# Fitting a helical minibinder to a universal stress protein

How do two helices grip a surface made partly of helix and partly of loop? The site on this universal stress protein from Desulfuribacillus mixes aliphatic patches, tyrosine rings, acidic side chains and exposed backbone, so a binder must cover greasy surface while satisfying the polar groups beside it.

Target sequence: MPYQNILLCVDSSEESNKAFNRALKVTNENGAKLTLAHVVDIPIYSDYKPYDAEILNVARTSAERLLEEFKAKAVESGITNVQVILESGSAKREIIKTIMPKVDPDLVIVGATGTNALERVLVGSVSEYIIRHSPSDVLVVR

Starting binder, 94 residues: SEEERERRKEAIEAIILSLLETIKEKQRAIRVATIIIRRLRRRQKSGGGKLSDELQALLDEAIEARKIAIAQLKAAVKALRPILVENLPELRAV

Computed backbone of the complex, before any changes:
């Protein structure tokens, strides 16, 4: 059965650009809907807590530009059924508990992390968390 | 001019985003190093105070890496706060 509803989680990394290019191919091959998602995951540090709203606004504005750039590229490549979703919070938690229930994807595409191998084993990456907890098929793009 | 004001705002935002990314990266590095140190010290205790040369080198490296990451985190936080304070009106105008 072909994939019909594809979720791609993106950031500004080169790994994310590779995953995006693969997602374009898979989406076109399946005639699927593509959802581009990003989570603004702001570090918690007490010294700047009074400015949380300003910090979040800067980060959200940048993330909105990022998502619109990806969407524009998807449209330029021939995908017309494409949408964006932006959340704030813990990337691991928001993807599994907020984004996936909203999107209900049958395929999630993730990029490889830039995190070194030891950090991935000890702390775990967002990609590894998605693989472990996703109810749908996951495609990891290297 | 309006163009100069927009360029200045974009520059401020870029600096803030860069510092936030540095803070995030250093927090992750501290967490990783802390886990490594904790596990190796636990192994050292149950091994009668001894670690292999390889594990001892890993412990020493993790201690140093954590120390450096903490200093870099503190520097990034110290740099971020005045930027936020000095530019609040412009950041809030959005």
């Amino acid at each position: 059965m072909p994939y019909q509803n594809i979720l791609l989680c993106v950031d500004s990394s080169e790994e994310s650009n590779k995953a995006f290019n693969r997602a374009l191919k898979v989406t076109n091959e399946n005639g699927a809907k593509l959802t581009l998602a990003h989570v603004v995951d702001i570090p918690i540090y007490s010294d700047y807590k009074p400015y949380d709203a300003e910090i979040l606004n800067v980060a959200r504005t940048s993330a909105e530009r990022l998502l619109e750039e990806f969407k524009a590229k998807a449209v330029e490549s021939g995908i017309t059924n494409v949408q964006v979703i932006l959340e704030s919070g813990s990337a691991k938690r928001e993807i599994i508990k907020t984004i996936m229930p909203k999107v209900d994807p049958d395929l999630v595409i993730v990029g490889a992390t830039g995190t070194n191998a030891l950090e991935r084993v000890l702390v775990g990456s967002v990609s590894e968390y998605i693989i472990r907890h996703s109810p749908s098929d996951v495609l990891v793009v290297r | 001019s309006e163009e100069e004001r927009e360029r200045r705002k974009e520059a401020i935002e870029a600096i803030i985003l860069s510092l936030l990314e540095t803070i995030k990266e250093k927090q992750r590095a501290i967490r990783v190093a802390t886990i490594i140190i904790r596990r190796l010290r636990r192994r050292q205790k149950s091994g009668g105070g001894k670690l292999s040369d390889e594990l001892q080198a890993l412990l020493d490296e993790a201690i140093e890496a954590r120390k450096i990451a903490i200093a870099q985190l503190k520097a990034a936080v110290k740099a971020l706060r005045p930027i936020l304070v000095e530019n609040l009106p412009e950041l809030r105008a959005v």

All structures and binding outcomes here are computational predictions, and none has been measured.

At the start, the binder's first helix runs past target V58, the D41–Y45 loop and the L118–V123 patch. Its second helix meets target Y45, Y48, Y51 and E54. Mutations always refer to the binder, and each mutant is built on and compared with the incumbent, the best design so far.

## 1. V77A, L80A, R92K

This mutant ranks worse than the starting design. On the second helix, A77 gives up target D47 but keeps Y45 and gains packing and a backbone hydrogen bond with Y48, which A80 still touches. K92 loses arginine's salt bridge to target E54. The missing charge pair and smaller hydrophobic side chains could both contribute.

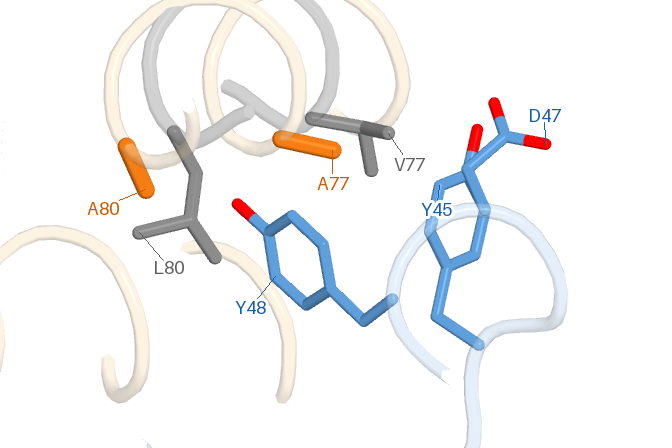
V77A and L80A beside target Y45, D47 and Y48, with old side chains gray, new ones orange and target residues blue. The close-ups each come from a single predicted structure, whose polar contacts are dashed; only those that persist from model to model count as bonds in the text.

## 2. K24R, L84V, V94A

The ranking is about the same, and the incumbent stays. R24 preserves the hydrogen bond to the target's D41 backbone, V84 still meets target Y51 and I55, and loop position 94 makes no steady contact either way. Binder L80 picks up I55, while Q27 loses its bond to the target's I44 backbone.

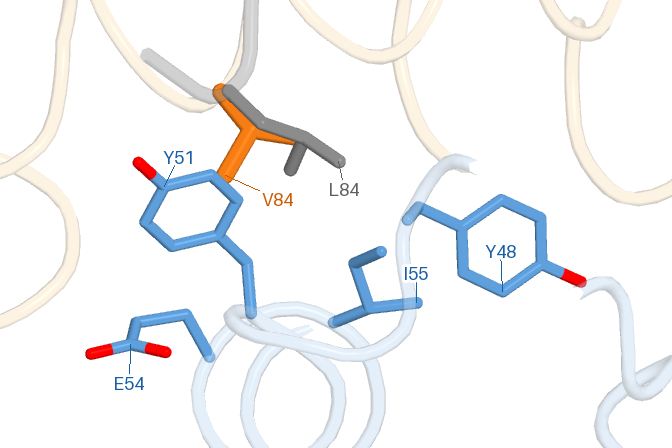
L84V with target Y48, Y51, E54 and I55.

## 3. K24Q, Q27N

This pair ranks better and becomes the incumbent. On the first helix, Q24 keeps the bond to the target's D41 backbone and adds packing against P43. The shorter N27 hydrogen-bonds to target Y45 instead of the I44 backbone. Elsewhere, binder R81 gains target D47, and a few packing contacts shift or disappear. Compact, neutral amides may suit this loop, though neither mutation can take the credit alone.

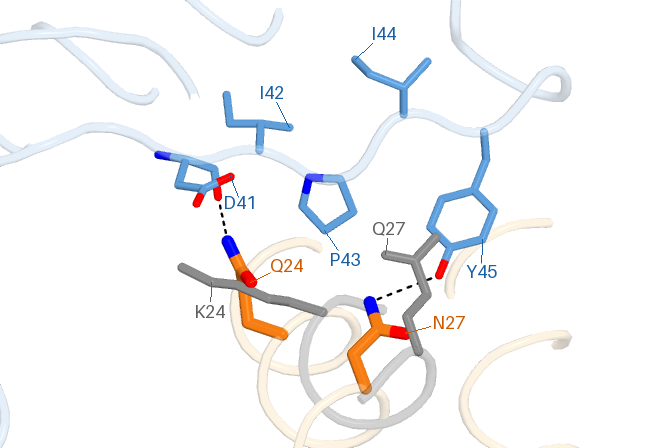
K24Q and Q27N along target residues D41 to Y45.

## 4. L17F, R39L, R81N

Together these rank far worse, and no reliable binding arrangement emerges. In the incumbent, L17 rests on target V58 and S62, R39 grazes V121 and V123, and R81 hydrogen-bonds to the D47 backbone. Phenylalanine might crowd the target helix, or asparagine fall short of the loop.

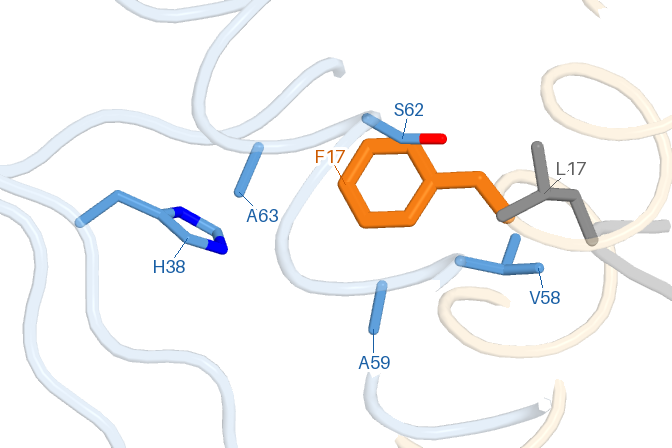
L17F near target V58, A59 and S62.

## 5. N27A, I36V, A69S

The result ranks far worse. Alanine cannot make the side-chain hydrogen bond N27 offered target Y45. V36 leaves target L118 and only brushes V121, while position 69 stays off the interface. Binder Q24 and R81 also lose packing on the loop, suggesting a wider loosening.

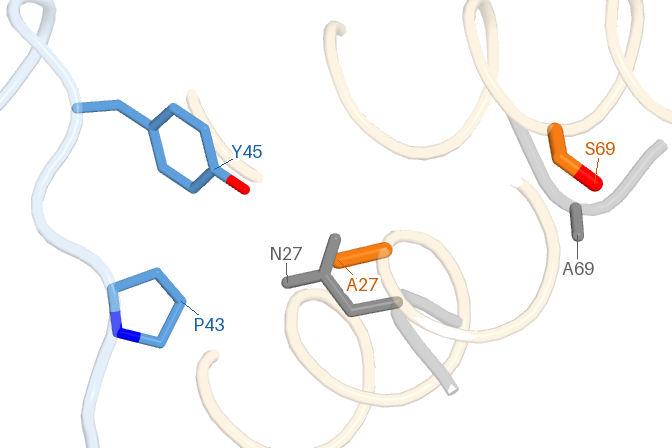
N27A and A69S, with target P43 and Y45.

## 6. E13M, Q24R, L91Y

This combination ranks far worse, with no dependable model of the complex. It replaces residues that lay against target V58, D41 and P43, and E54, respectively. Arginine at 24 was tolerated in mutant 2, albeit in another background, so it cannot simply be blamed.

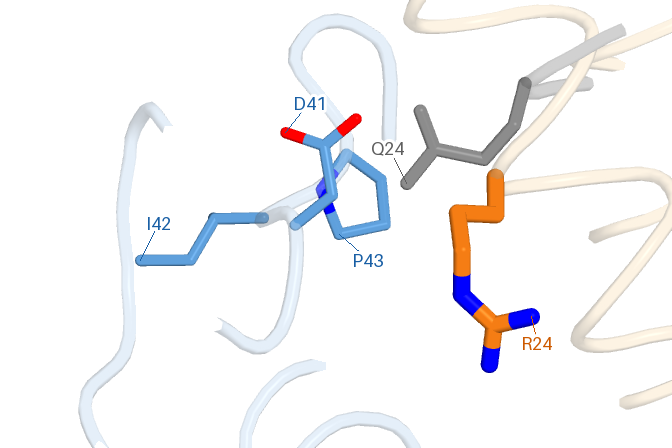
Q24R beside target D41, I42 and P43.

## 7. R31A, L84Y, L88I

These mutations rank far worse, and the binder's placement becomes uncertain. R31 only skimmed target S125, whereas L84 nestled among Y48, Y51 and I55, and L88 met Y51 and E54. A bulky ring next to a beta-branched side chain may fit poorly around Y51.

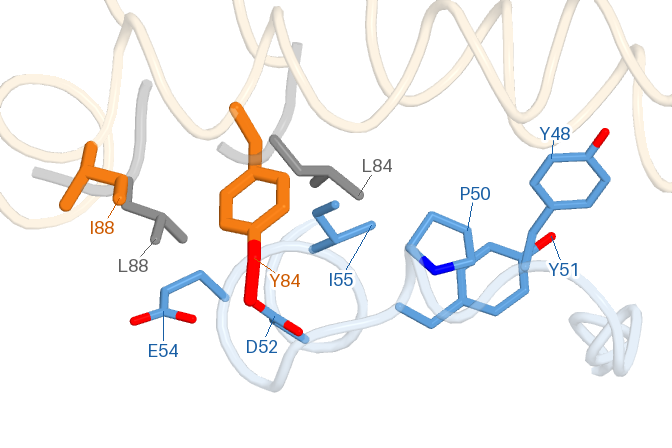
L84Y and L88I near target Y48, Y51, E54 and I55.

## 8. I23K, L84M

The pair ranks far worse and yields no trustworthy complex. I23 covered target P43 and Y48, so lysine would bring a charge onto a largely nonpolar surface. That is a plausible cost, although methionine also alters the packing at target Y51 and I55.

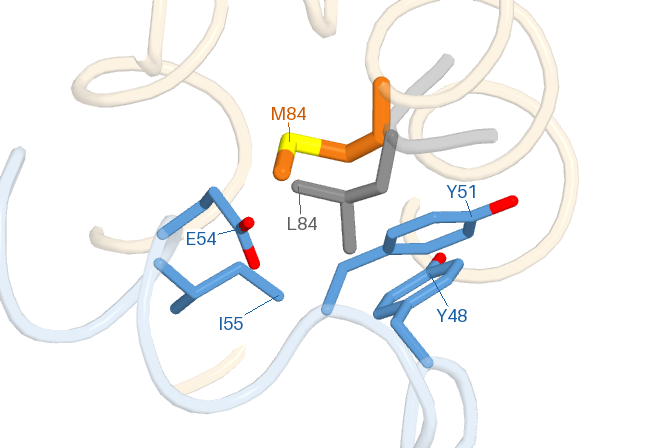
L84M among target Y48, Y51, E54 and I55.

## 9. L80I, V85L

Here the mutant ranks worse. I80 keeps target Y48 and adds I55, and L85 stays on Y51. On the other helix, however, binder I23 moves from target Y48 to Y45, Q24 loses P43 and V32 loses L122, while R28 regains packing on E119. Even conservative swaps may disturb how the helices sit.

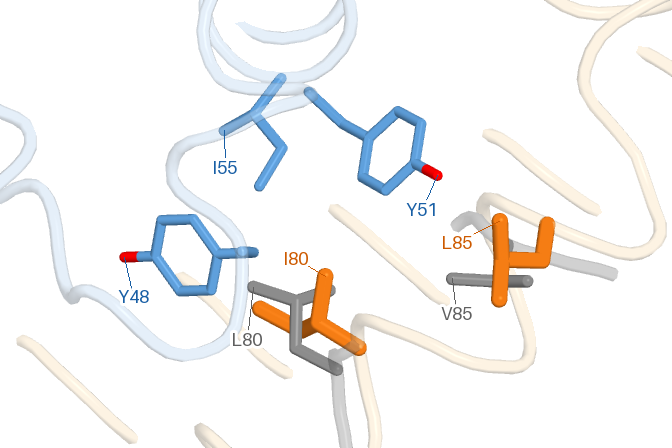
L80I and V85L against target Y48, Y51 and I55.

## 10. L17M, N27Y

This one ranks far worse. M17 adds target A59 to leucine's contacts, and binder E13 gains a salt bridge to target R65. But Y27 lies on target P43 without bonding to Y45, and binder R81 loses its packing on D47. As in mutant 5, replacing N27 accompanies a large drop, which hints that its hydrogen bond matters.

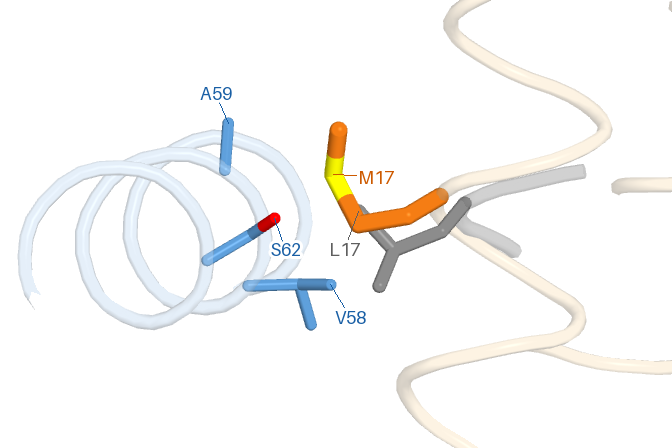
L17M beside target V58, A59 and S62.

## 11. L80A, R81Y, L84V

The trio ranks far worse, leaving no convincing bound position. It shrinks two leucines that covered target Y48, Y51 and I55, and removes the arginine that bonded to the D47 backbone. Mutant 2 tolerated V84, so suspicion leans toward the other mutations or their combination.

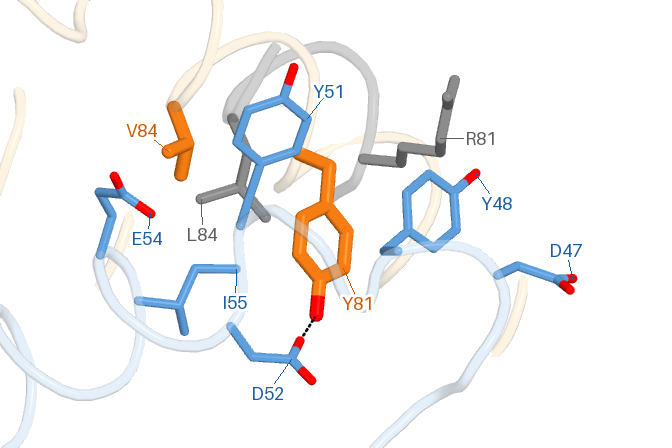
R81Y and L84V near target D47, Y48, Y51 and I55.

## 12. V32I, L73V, L84F

This mutant ranks worse. I32 retains target L118 and E119 but loses L122, V73 still meets Y45, and F84 exchanges Y48 for E54 while keeping Y51 and I55. Binder I23 and Q24 also slip from Y48 and P43, as in mutant 9. A ring can apparently fit at 84, perhaps at its neighbors' expense.

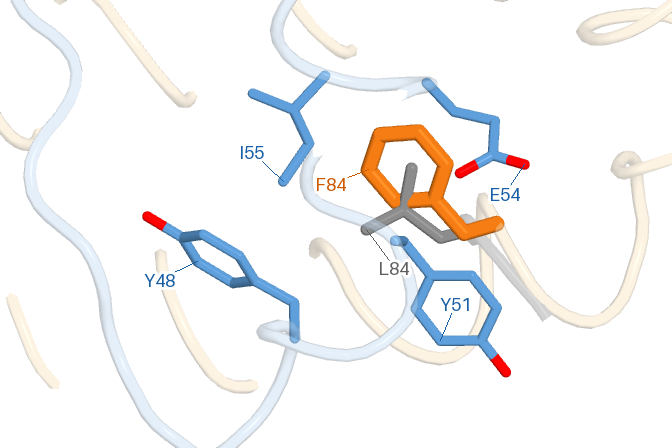
L84F with target Y48, Y51, E54 and I55.

## 13. E13V, L17A, V77A

The design ranks far worse. V13 and A17 scarcely reach the target helix at V58. A77 keeps target Y48, with a backbone hydrogen bond, but abandons Y45 and D47. Binder N27 and L73 lose Y45 too, so the smaller side chains seem to leave both helix and loop poorly covered.

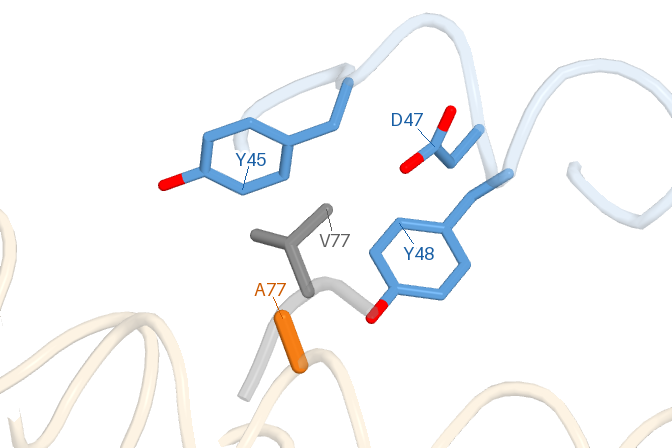
V77A beside target Y45, D47 and Y48.

## 14. I70K, V77I, P82D

This mutant ranks better and takes over as incumbent. I77 meets the same target residues as valine, Y45, D47 and Y48, and its extra carbon may fill the space more fully. Positions 70 and 82 make no steady target contact, though lysine may suit solvent and removing proline may steady the second helix. Binder V32 loses target L122, and the contacts alone do not explain the gain.

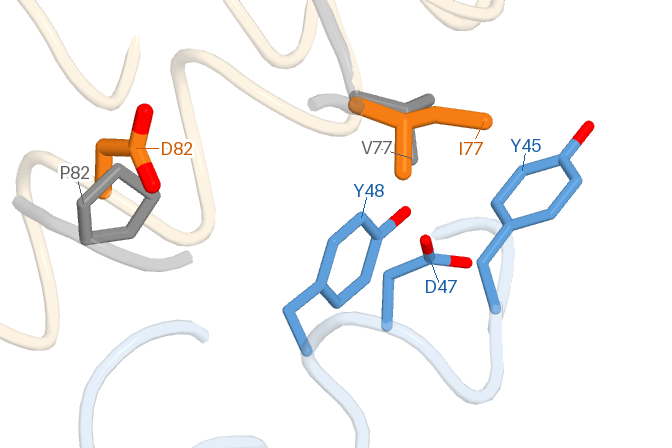
V77I and P82D, with target Y45, D47 and Y48.

## 15. R39E, L80M, R92A

These three rank far worse. M80 keeps target Y48 and adds I55, but E39 loses a glancing contact with L122, and A92 forfeits the salt bridge to E54. Removing two arginines and adding a carboxylate probably suits this acidic site poorly, consistent with the loss of R92 in mutant 1.

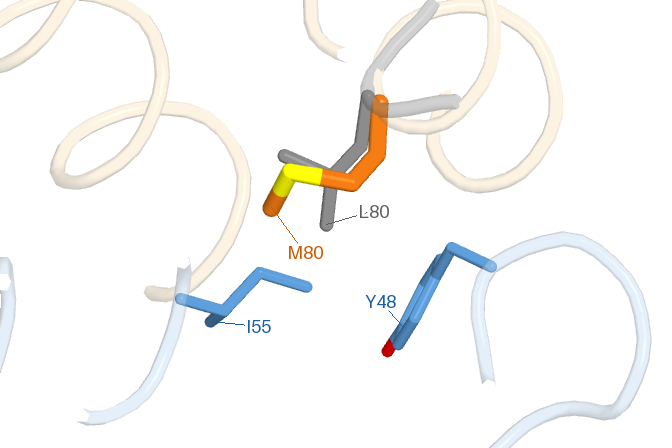
L80M with target Y48 and I55.

## 16. L73P, I77S

The pair ranks far worse. P73 leaves target Y45 and may distort the second helix. S77 hydrogen-bonds to target Y48 but gives up isoleucine's packing, and binder Q24 and R81 lose their packing on the loop. The new polar bonds apparently do not compensate.

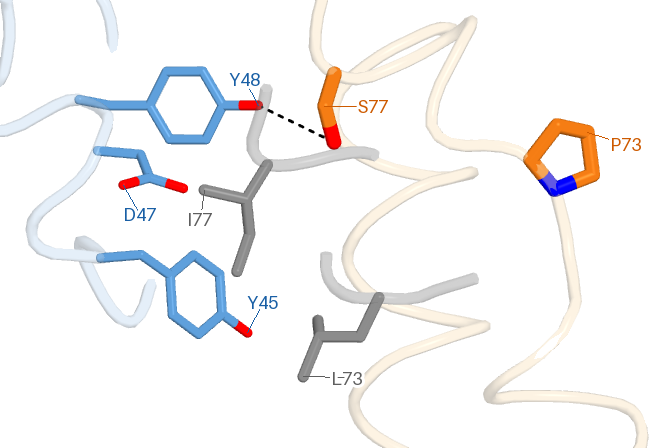
I77S and L73P near target Y45, D47 and Y48.

## What this target wants

The best design is mutant 14, carrying K24Q, Q27N, I70K, V77I and P82D. It ranks far better than the start, with a confidently predicted interface.

Final binder: SEEERERRKEAIEAIILSLLETIQEKNRAIRVATIIIRRLRRRQKSGGGKLSDELQALLDEAIEARKIAKAQLKAAIKALRDILVENLPELRAV

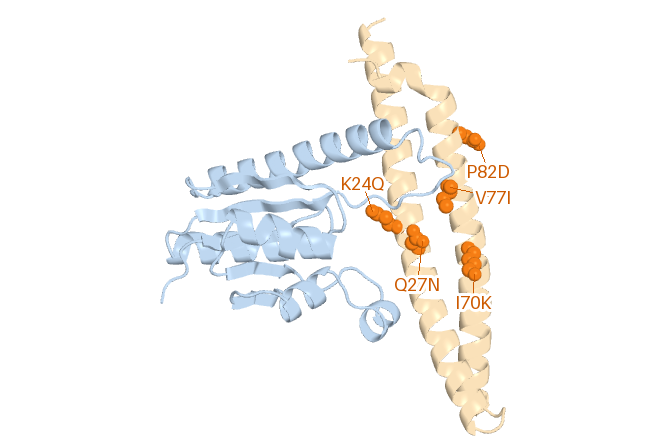
The final complex, with the target pale blue, the binder pale orange and side chains that differ from the start as orange spheres.

The predictions favor aliphatic side chains around the target's tyrosines: binder I23, L73, I77 and L80 against Y45 and Y48, and L84, V85 and L88 against Y51. Binder I16, L17 and L20 cover the target helix at I55 and V58, while V32 and I36 cover the patch around L122.

Among polar contacts, they favor amides at binder 24 and 27, bonding to the target's D41 backbone and Y45, and arginines at 81 and 92, facing target D47 and E54.

They disfavor designs that shrink 17 or 77, add aromatic bulk at 17 or 84, put charge at 23 or proline at 73, or replace N27, R81 or R92. Because every mutation came with others, these preferences remain inferences about predicted binding.